Antibody substitutions against a plant kinesin heavy chain

The target was a kinesin heavy chain from Pentapetalae, a group of flowering plants, and the sequence used may be just one domain of it.

Target sequence: MTGSKTGKSLLIEDGTLPWIVQNANNEASPIRRHIELALCHLAQHEVNAKDMIKGGALWELVRISRDCSRDDIRTLAYRTLTSSPSFQAELKRLRIDYG

The binder was an antibody Fv with this starting sequence: VH: EVQLQQSGPELVKPGASVKISCKASGYTFTDGFMNWVKQSHGKSLEWIGDIYPGDDDTSYNQKFKARATLTVDKSSSTAYMELRSLTSEDSAVYYCVKILRKTPLTTAFDVWGTGTTVTVSS VL: DIVMTQSPASLAVSLGQRATISCRASKSLSFGGIDLFHWYQQKPGQPPKLLIYLVSKLHSGVPVRFSGSGSGTDFTLNIHPVEEEDVATYYCQHHYDGVRTFGSGTKLEIK

Predicted starting complex, target first:
Amino acid sequence: MTGSKTGKSLLIEDGTLPWIVQNANNEASPIRRHIELALCHLAQHEVNAKDMIKGGALWELVRISRDCSRDDIRTLAYRTLTSSPSFQAELKRLRIDYG
Amino acid sequence: EVQLQQSGPELVKPGASVKISCKASGYTFTDGFMNWVKQSHGKSLEWIGDIYPGDDDTSYNQKFKARATLTVDKSSSTAYMELRSLTSEDSAVYYCVKILRKTPLTTAFDVWGTGTTVTVSS
Amino acid sequence: DIVMTQSPASLAVSLGQRATISCRASKSLSFGGIDLFHWYQQKPGQPPKLLIYLVSKLHSGVPVRFSGSGSGTDFTLNIHPVEEEDVATYYCQHHYDGVRTFGSGTKLEIK
């Protein structure tokens, strides 16, 4: 993922996030793991976090951190959620202990 | 072993206040929310609110917001619930409650305090 | 306000038979396809104990004769076969947008 002139990932600026979020939990998709990994990598850049929360990516990242069969993707989602101030602030606003 | 030990029974008059304590042990007190739950007549359960001991951030059930105050003393790992302007409807058992399971996401009340009976009578 | 309605309020079941307890929410309470919905068991003179979390997952030490199902607005606790130690009151609970709401409770007795 490469940043734009504003520092956000191109997938955020191109409006692709809604499609990524909509397709992250499609069990039949042959590219499901690629979509899940894309969410994790987008979330690693704190400048993306506000748009990702607004777009519903928090709940997809939570599901990935719990359910993904690939250990590397599951661990990446967990580490991303626990290290991001913005995702942690949203979890706290929802009164959810996650860490 | 995680334990939540509550203060003993309270007998109070209508219009008074009560402050119940909950001493936590067996975990890092500043990790996660402490919750309070009311149980009326041995049946109904109602969530009162929570507090995050790390920064004293609180959230309340709207029903209790005007009369309840949640606080903590981090040095003694003790949480407090104060309820003001008591009526007979406040006669109940009050529990402090903790969530210990941080991952995967759960919000279930895993550890319950010993309970504090409050009786409001004239 | 979210209301969690349990039915029945009480039931009596013969040993070895199935007990079915329902919990209905006044509106759908899912967050991104996740129902933060739990069941508790309370025996007389004791605090409630966690029984099932996230709709269907058994808490540590809970026998497999307990099961949970449902989504959205309708959730069910099943006990099969019912044993004498299952005499208790059962409560559902949901966490939605920072608010926790309990059901009204269902008392299980052996007939």

The site combined a helical surface around W59, V62 and R66 with the stretch from K92 to Y98, which runs from a helix into a loop. Binder residues are prefixed H: (heavy) or L: (light) and numbered sequentially along each chain; target residues have no prefix. All structures and binding changes came from a model's predictions, and none was measured. Each candidate was compared with the parent, the best design up to that point.

The first candidate, L:H95->L/L:G98->V, reduced predicted binding. The histidine had hydrogen-bonded to the backbone of L94 and rested against R95, whereas leucine only grazed the target. Valine added packing on L94 and R95, but H:D57 lost its backbone hydrogen bond to R95. New packing apparently did not compensate for the missing polar contacts.

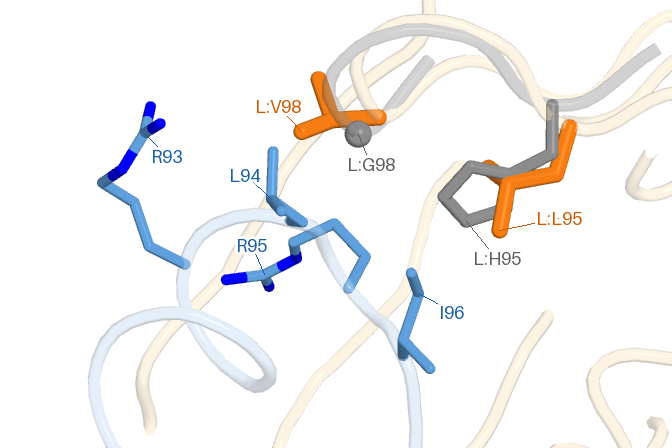
L:H95->L/L:G98->V beside L94, R95 and I96, with old side chains gray, new ones orange and target residues blue. Dashes in these pictures mark polar contacts in a single prediction; the text goes by what most predictions agree on, which may be fewer bonds.

With H:S59->H/H:T103->D, predicted binding was unchanged. Histidine lay against R95 as serine had, while position 103 traded contact with Y78 for contact with R66. Although aspartate complements arginine in charge, no salt bridge formed, and the parent was kept.

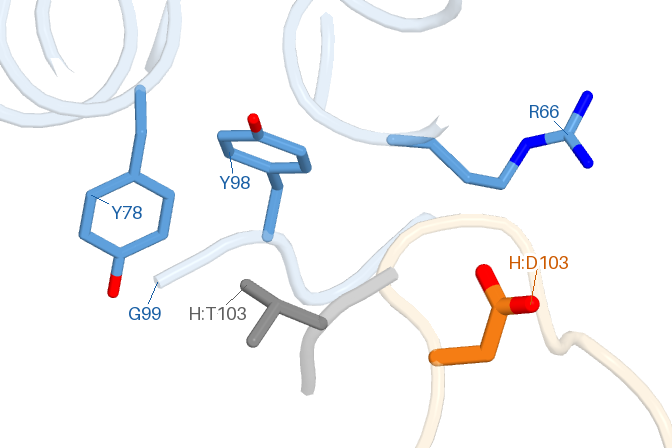
H:T103->D near R66 and Y78.

H:G32->N/H:L105->V also left predicted binding unchanged. Asparagine, like glycine, only brushed D97, and valine reached the same V62, I96 and Y98 as leucine, suggesting that this hydrophobic patch accepts a shorter side chain. Packing increased elsewhere, but hydrogen bonds from H:F33 and L:R100 disappeared.

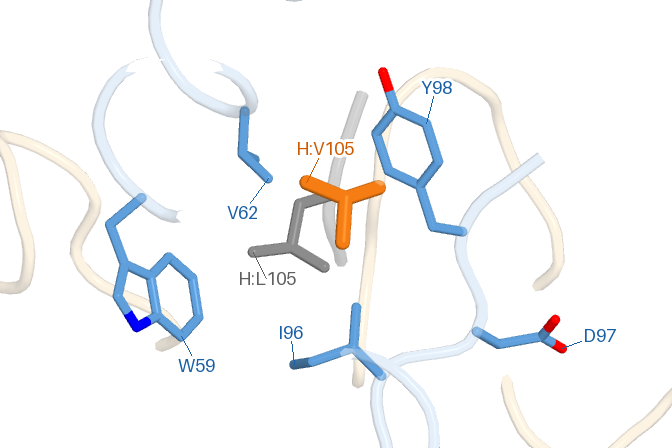
H:L105->V with V62, I96 and Y98.

H:P104->G/L:F31->R improved predicted binding and became the parent. Proline had leaned on R66; glycine instead made a backbone-to-backbone hydrogen bond with G99, and nearby H:T106 began bonding to the backbone of D97. Proline restricts the backbone and lacks an amide hydrogen, so its removal may have let heavy CDR3 pair with the target's tail. Arginine took over phenylalanine's contact with W59, while H:F33 and L:R100 lost hydrogen bonds.

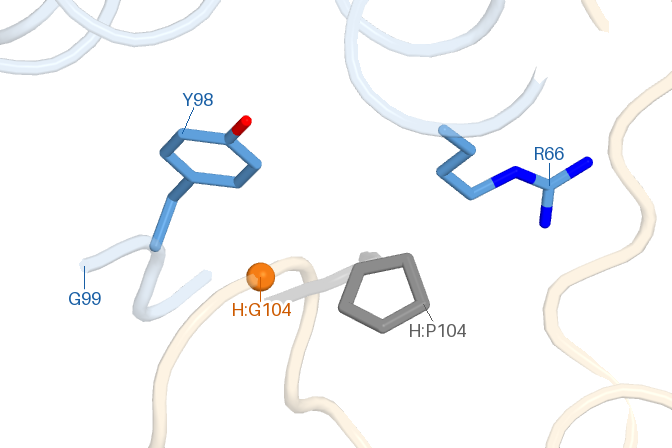
H:P104->G near R66, Y98 and G99.

Predicted binding was reduced by H:D55->S/L:D97->I. The heavy-chain aspartate had formed a salt bridge with K92, and serine made no lasting contact. Light-chain position 97 stayed at the fringe of L94. The lost charge pair was the likelier cause, and the return of the H:F33 and L:R100 hydrogen bonds did not offset the decline.

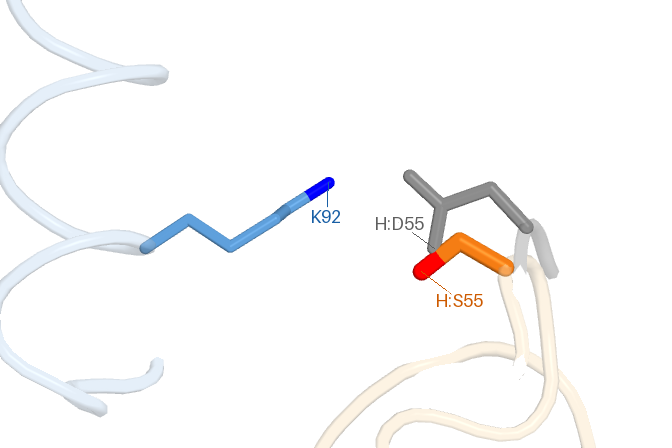
H:D55->S beside K92.

The candidate H:T106->N/L:G32->S improved predicted binding, and both substitutions were carried forward. Asparagine preserved threonine's hydrogen bonds to the D97 backbone and also packed against that residue. Where glycine had hardly reached the helix, serine settled against W59 and E60 and hydrogen-bonded to E60, a natural partner for a hydroxyl. Either substitution, or both, could have supplied the gain.

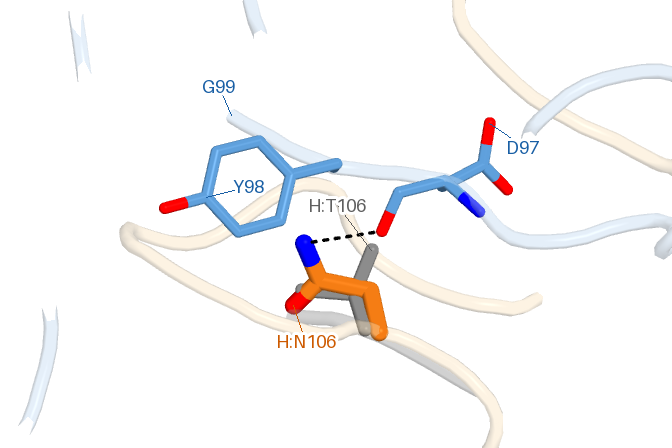
H:T106->N alongside D97, Y98 and G99.

H:F33->D/H:D57->T produced no change in predicted binding. Phenylalanine had spanned K92, R95, I96 and D97, while aspartate only skimmed R95. Threonine replaced a salt bridge to R95 with a hydrogen bond. A new salt bridge between H:R101 and D97 may have helped balance these losses.

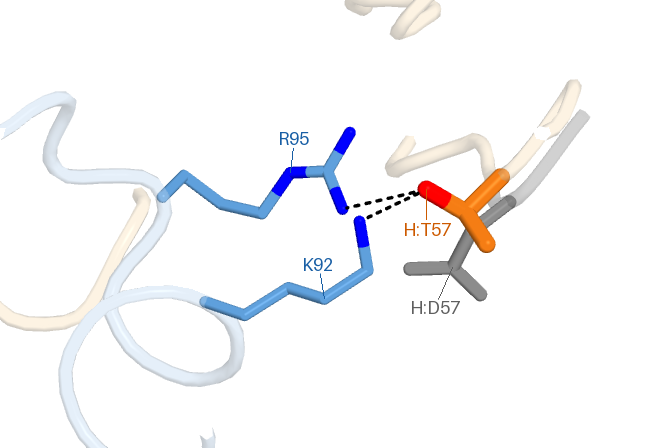
H:D57->T with K92 and R95.

For H:F33->W/H:T58->Y, predicted binding again held level. Tryptophan kept the packing on K92 and R95 but gave up I96 and D97, and position 58 remained peripheral. Neighbouring polar contacts were exchanged, with H:D57 gaining a salt bridge to K92 and losing its backbone bond to R95.

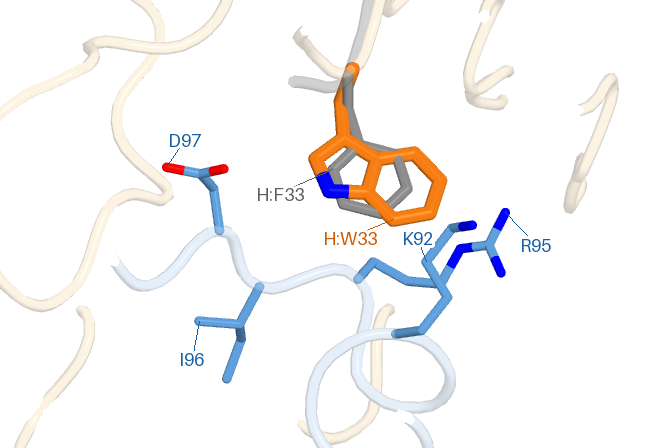
H:F33->W among K92, R95, I96 and D97.

Predicted binding was likewise unchanged with H:F33->Y/L:R100->K. Tyrosine contacted R95 and D97, covering less of the target than phenylalanine had. Arginine had placed a positive charge close to R95, and lysine scarcely reached it, but easing that apparent repulsion brought no net benefit.

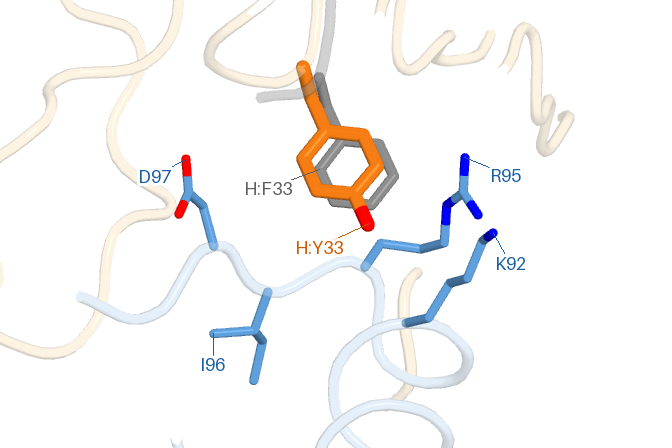
H:F33->Y facing K92, R95, I96 and D97.

The pair H:L105->M/L:L36->I made no difference to predicted binding. Methionine retained leucine's contacts with V62 and Y98 and added I96, while isoleucine stayed against W59. Both surfaces seemed to tolerate one hydrophobic side chain in place of another.

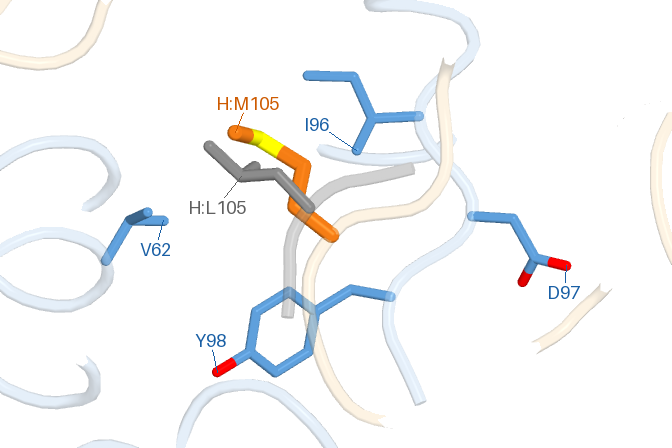
H:L105->M against V62, I96 and Y98.

L:S32->T/L:G98->M left predicted binding where it was. Threonine hydrogen-bonded to the W59 backbone instead of E60 and extended its packing to R63. Methionine lay along R93, L94 and R95, where glycine had made little contact. Covering more surface did not displace the parent.

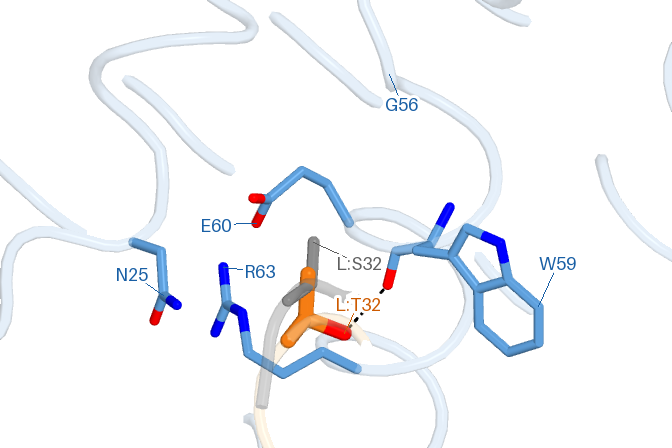
L:S32->T near W59, E60 and R63.

With H:I99->N/L:G98->L, predicted binding was unchanged. Asparagine formed a hydrogen bond with D97, which isoleucine had only grazed, and leucine packed on R95. Light-chain position 98 had now accepted two large side chains, pointing to the histidine substitution as the more probable cause of the first candidate's decline.

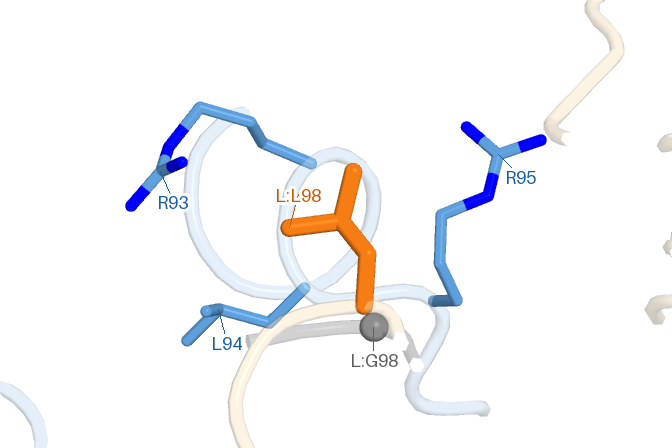
L:G98->L beside R93, L94 and R95.

No shift in predicted binding followed H:T103->V/H:G104->R. Valine lost threonine's faint contact with G99. Arginine packed on Y78, Y98 and G99, bonded to the S65 backbone, and preserved the backbone pairing with G99. That pairing therefore did not appear to require glycine.

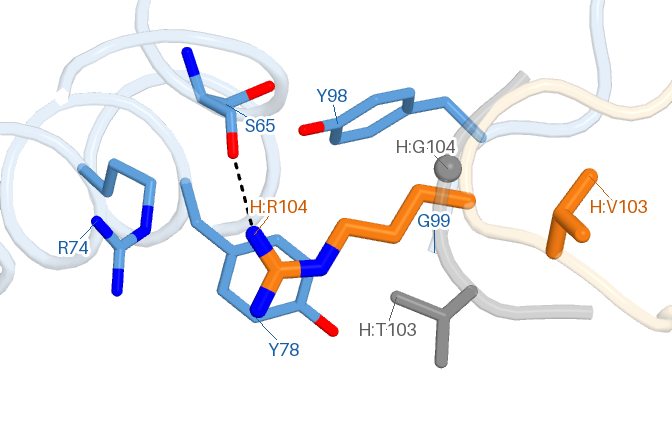
H:T103->V/H:G104->R with S65, Y78, Y98 and G99.

H:D50->N/H:K102->R kept predicted binding at the parent's level. The aspartate's salt bridge with R95 became a hydrogen bond, and position 102 remained marginal to G99. A neutral polar partner of similar size seemed sufficient at position 50.

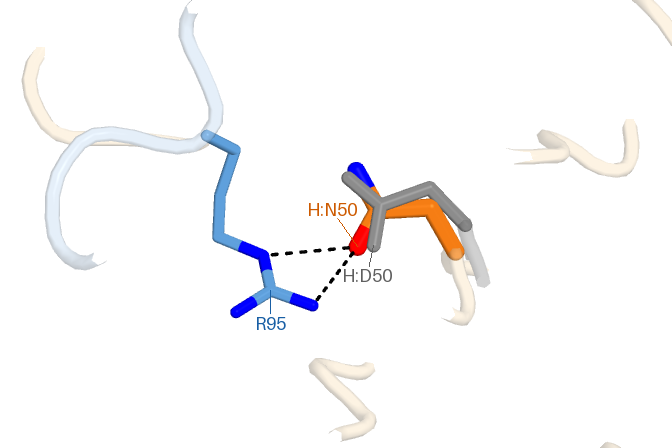
H:D50->N next to R95.

H:F33->E/H:D50->W sharply reduced predicted binding. Glutamate gave up phenylalanine's broad contact, tryptophan replaced the R95 salt bridge with packing alone, and H:D57 lost its backbone bond to R95. Since an acid at position 33 and a neutral residue at 50 had each been tolerated, the likely problem was tryptophan's bulk and lack of a polar bond to R95, or the two substitutions together.

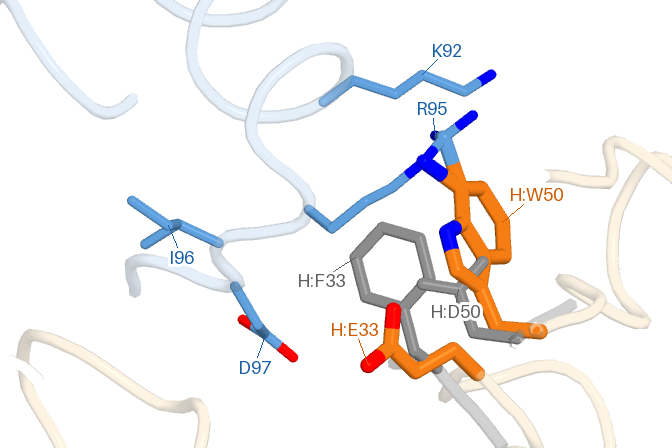
H:F33->E/H:D50->W around K92, R95, I96 and D97.

Predicted binding was greatly reduced with H:K102->Q/L:I34->Y. Glutamine, like lysine, hardly met G99. Tyrosine kept isoleucine's packing on W59, V62 and R63 and added hydrogen bonds to R66 and the R63 backbone. These richer contacts did not explain the drop, and neither substitution was tested alone.

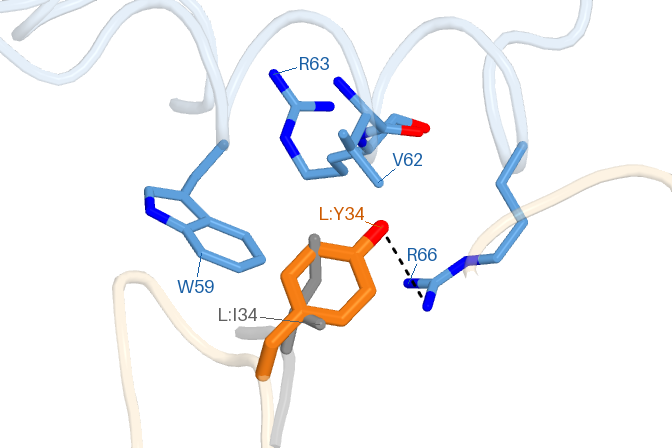
L:I34->Y with W59, V62, R63 and R66.

H:T107->S/L:R31->F left predicted binding unchanged. Serine lost threonine's contact with I96, and the restored phenylalanine lay on W59 as arginine had. This reversal suggested that the earlier gain from H:P104->G/L:F31->R owed more to removing proline, though other positions now differed too.

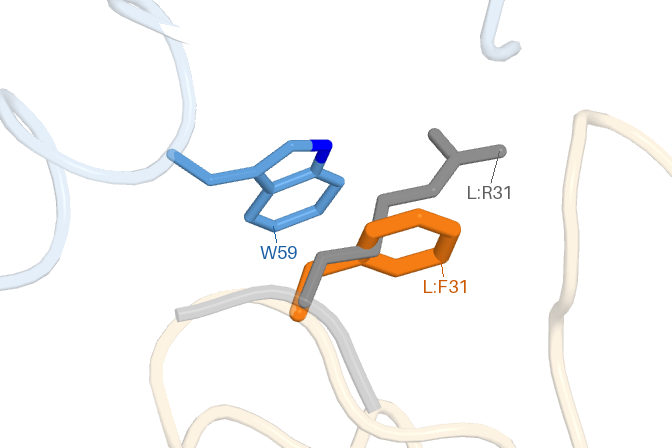
L:R31->F against W59.

The best design overall carried H:P104->G/H:T106->N/L:F31->R/L:G32->S. Its predicted binding was greatly improved over the start, and its interface was modelled with confidence.

Final sequence: VH: EVQLQQSGPELVKPGASVKISCKASGYTFTDGFMNWVKQSHGKSLEWIGDIYPGDDDTSYNQKFKARATLTVDKSSSTAYMELRSLTSEDSAVYYCVKILRKTGLNTAFDVWGTGTTVTVSS VL: DIVMTQSPASLAVSLGQRATISCRASKSLSRSGIDLFHWYQQKPGQPPKLLIYLVSKLHSGVPVRFSGSGSGTDFTLNIHPVEEEDVATYYCQHHYDGVRTFGSGTKLEIK

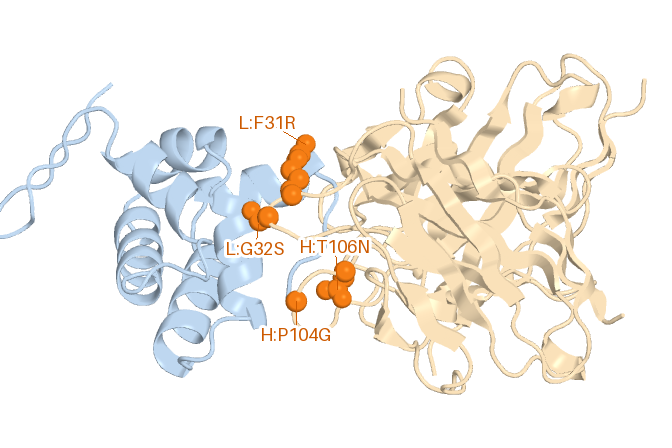
The final complex, with the target pale blue, the binder pale orange and the side chains that differ from the start as orange spheres.

The predictions favored acidic or polar partners for the target's K92 and R95: aspartate at H:55, aspartate or asparagine at H:50, and aspartate or threonine at H:57, with histidine at L:95 bonding to the L94 backbone. H:F33 covered this region broadly but was replaceable. Along the D97 to G99 tail, they favored backbone pairing, with glycine or arginine rather than proline at H:104 and asparagine at H:106. The V62 and Y98 patch suited a hydrophobic residue at H:105. Around W59, the favored arrangement was arginine or phenylalanine at L:31, a small hydroxyl side chain at L:32, and aliphatic residues at L:34 and L:36.

The predictions argued against removing the polar contacts of H:D55 or L:H95, and most strongly against the combinations H:F33->E/H:D50->W and H:K102->Q/L:I34->Y, although each warning rests on paired substitutions. Larger side chains that simply added contacts did not by that alone improve predicted binding.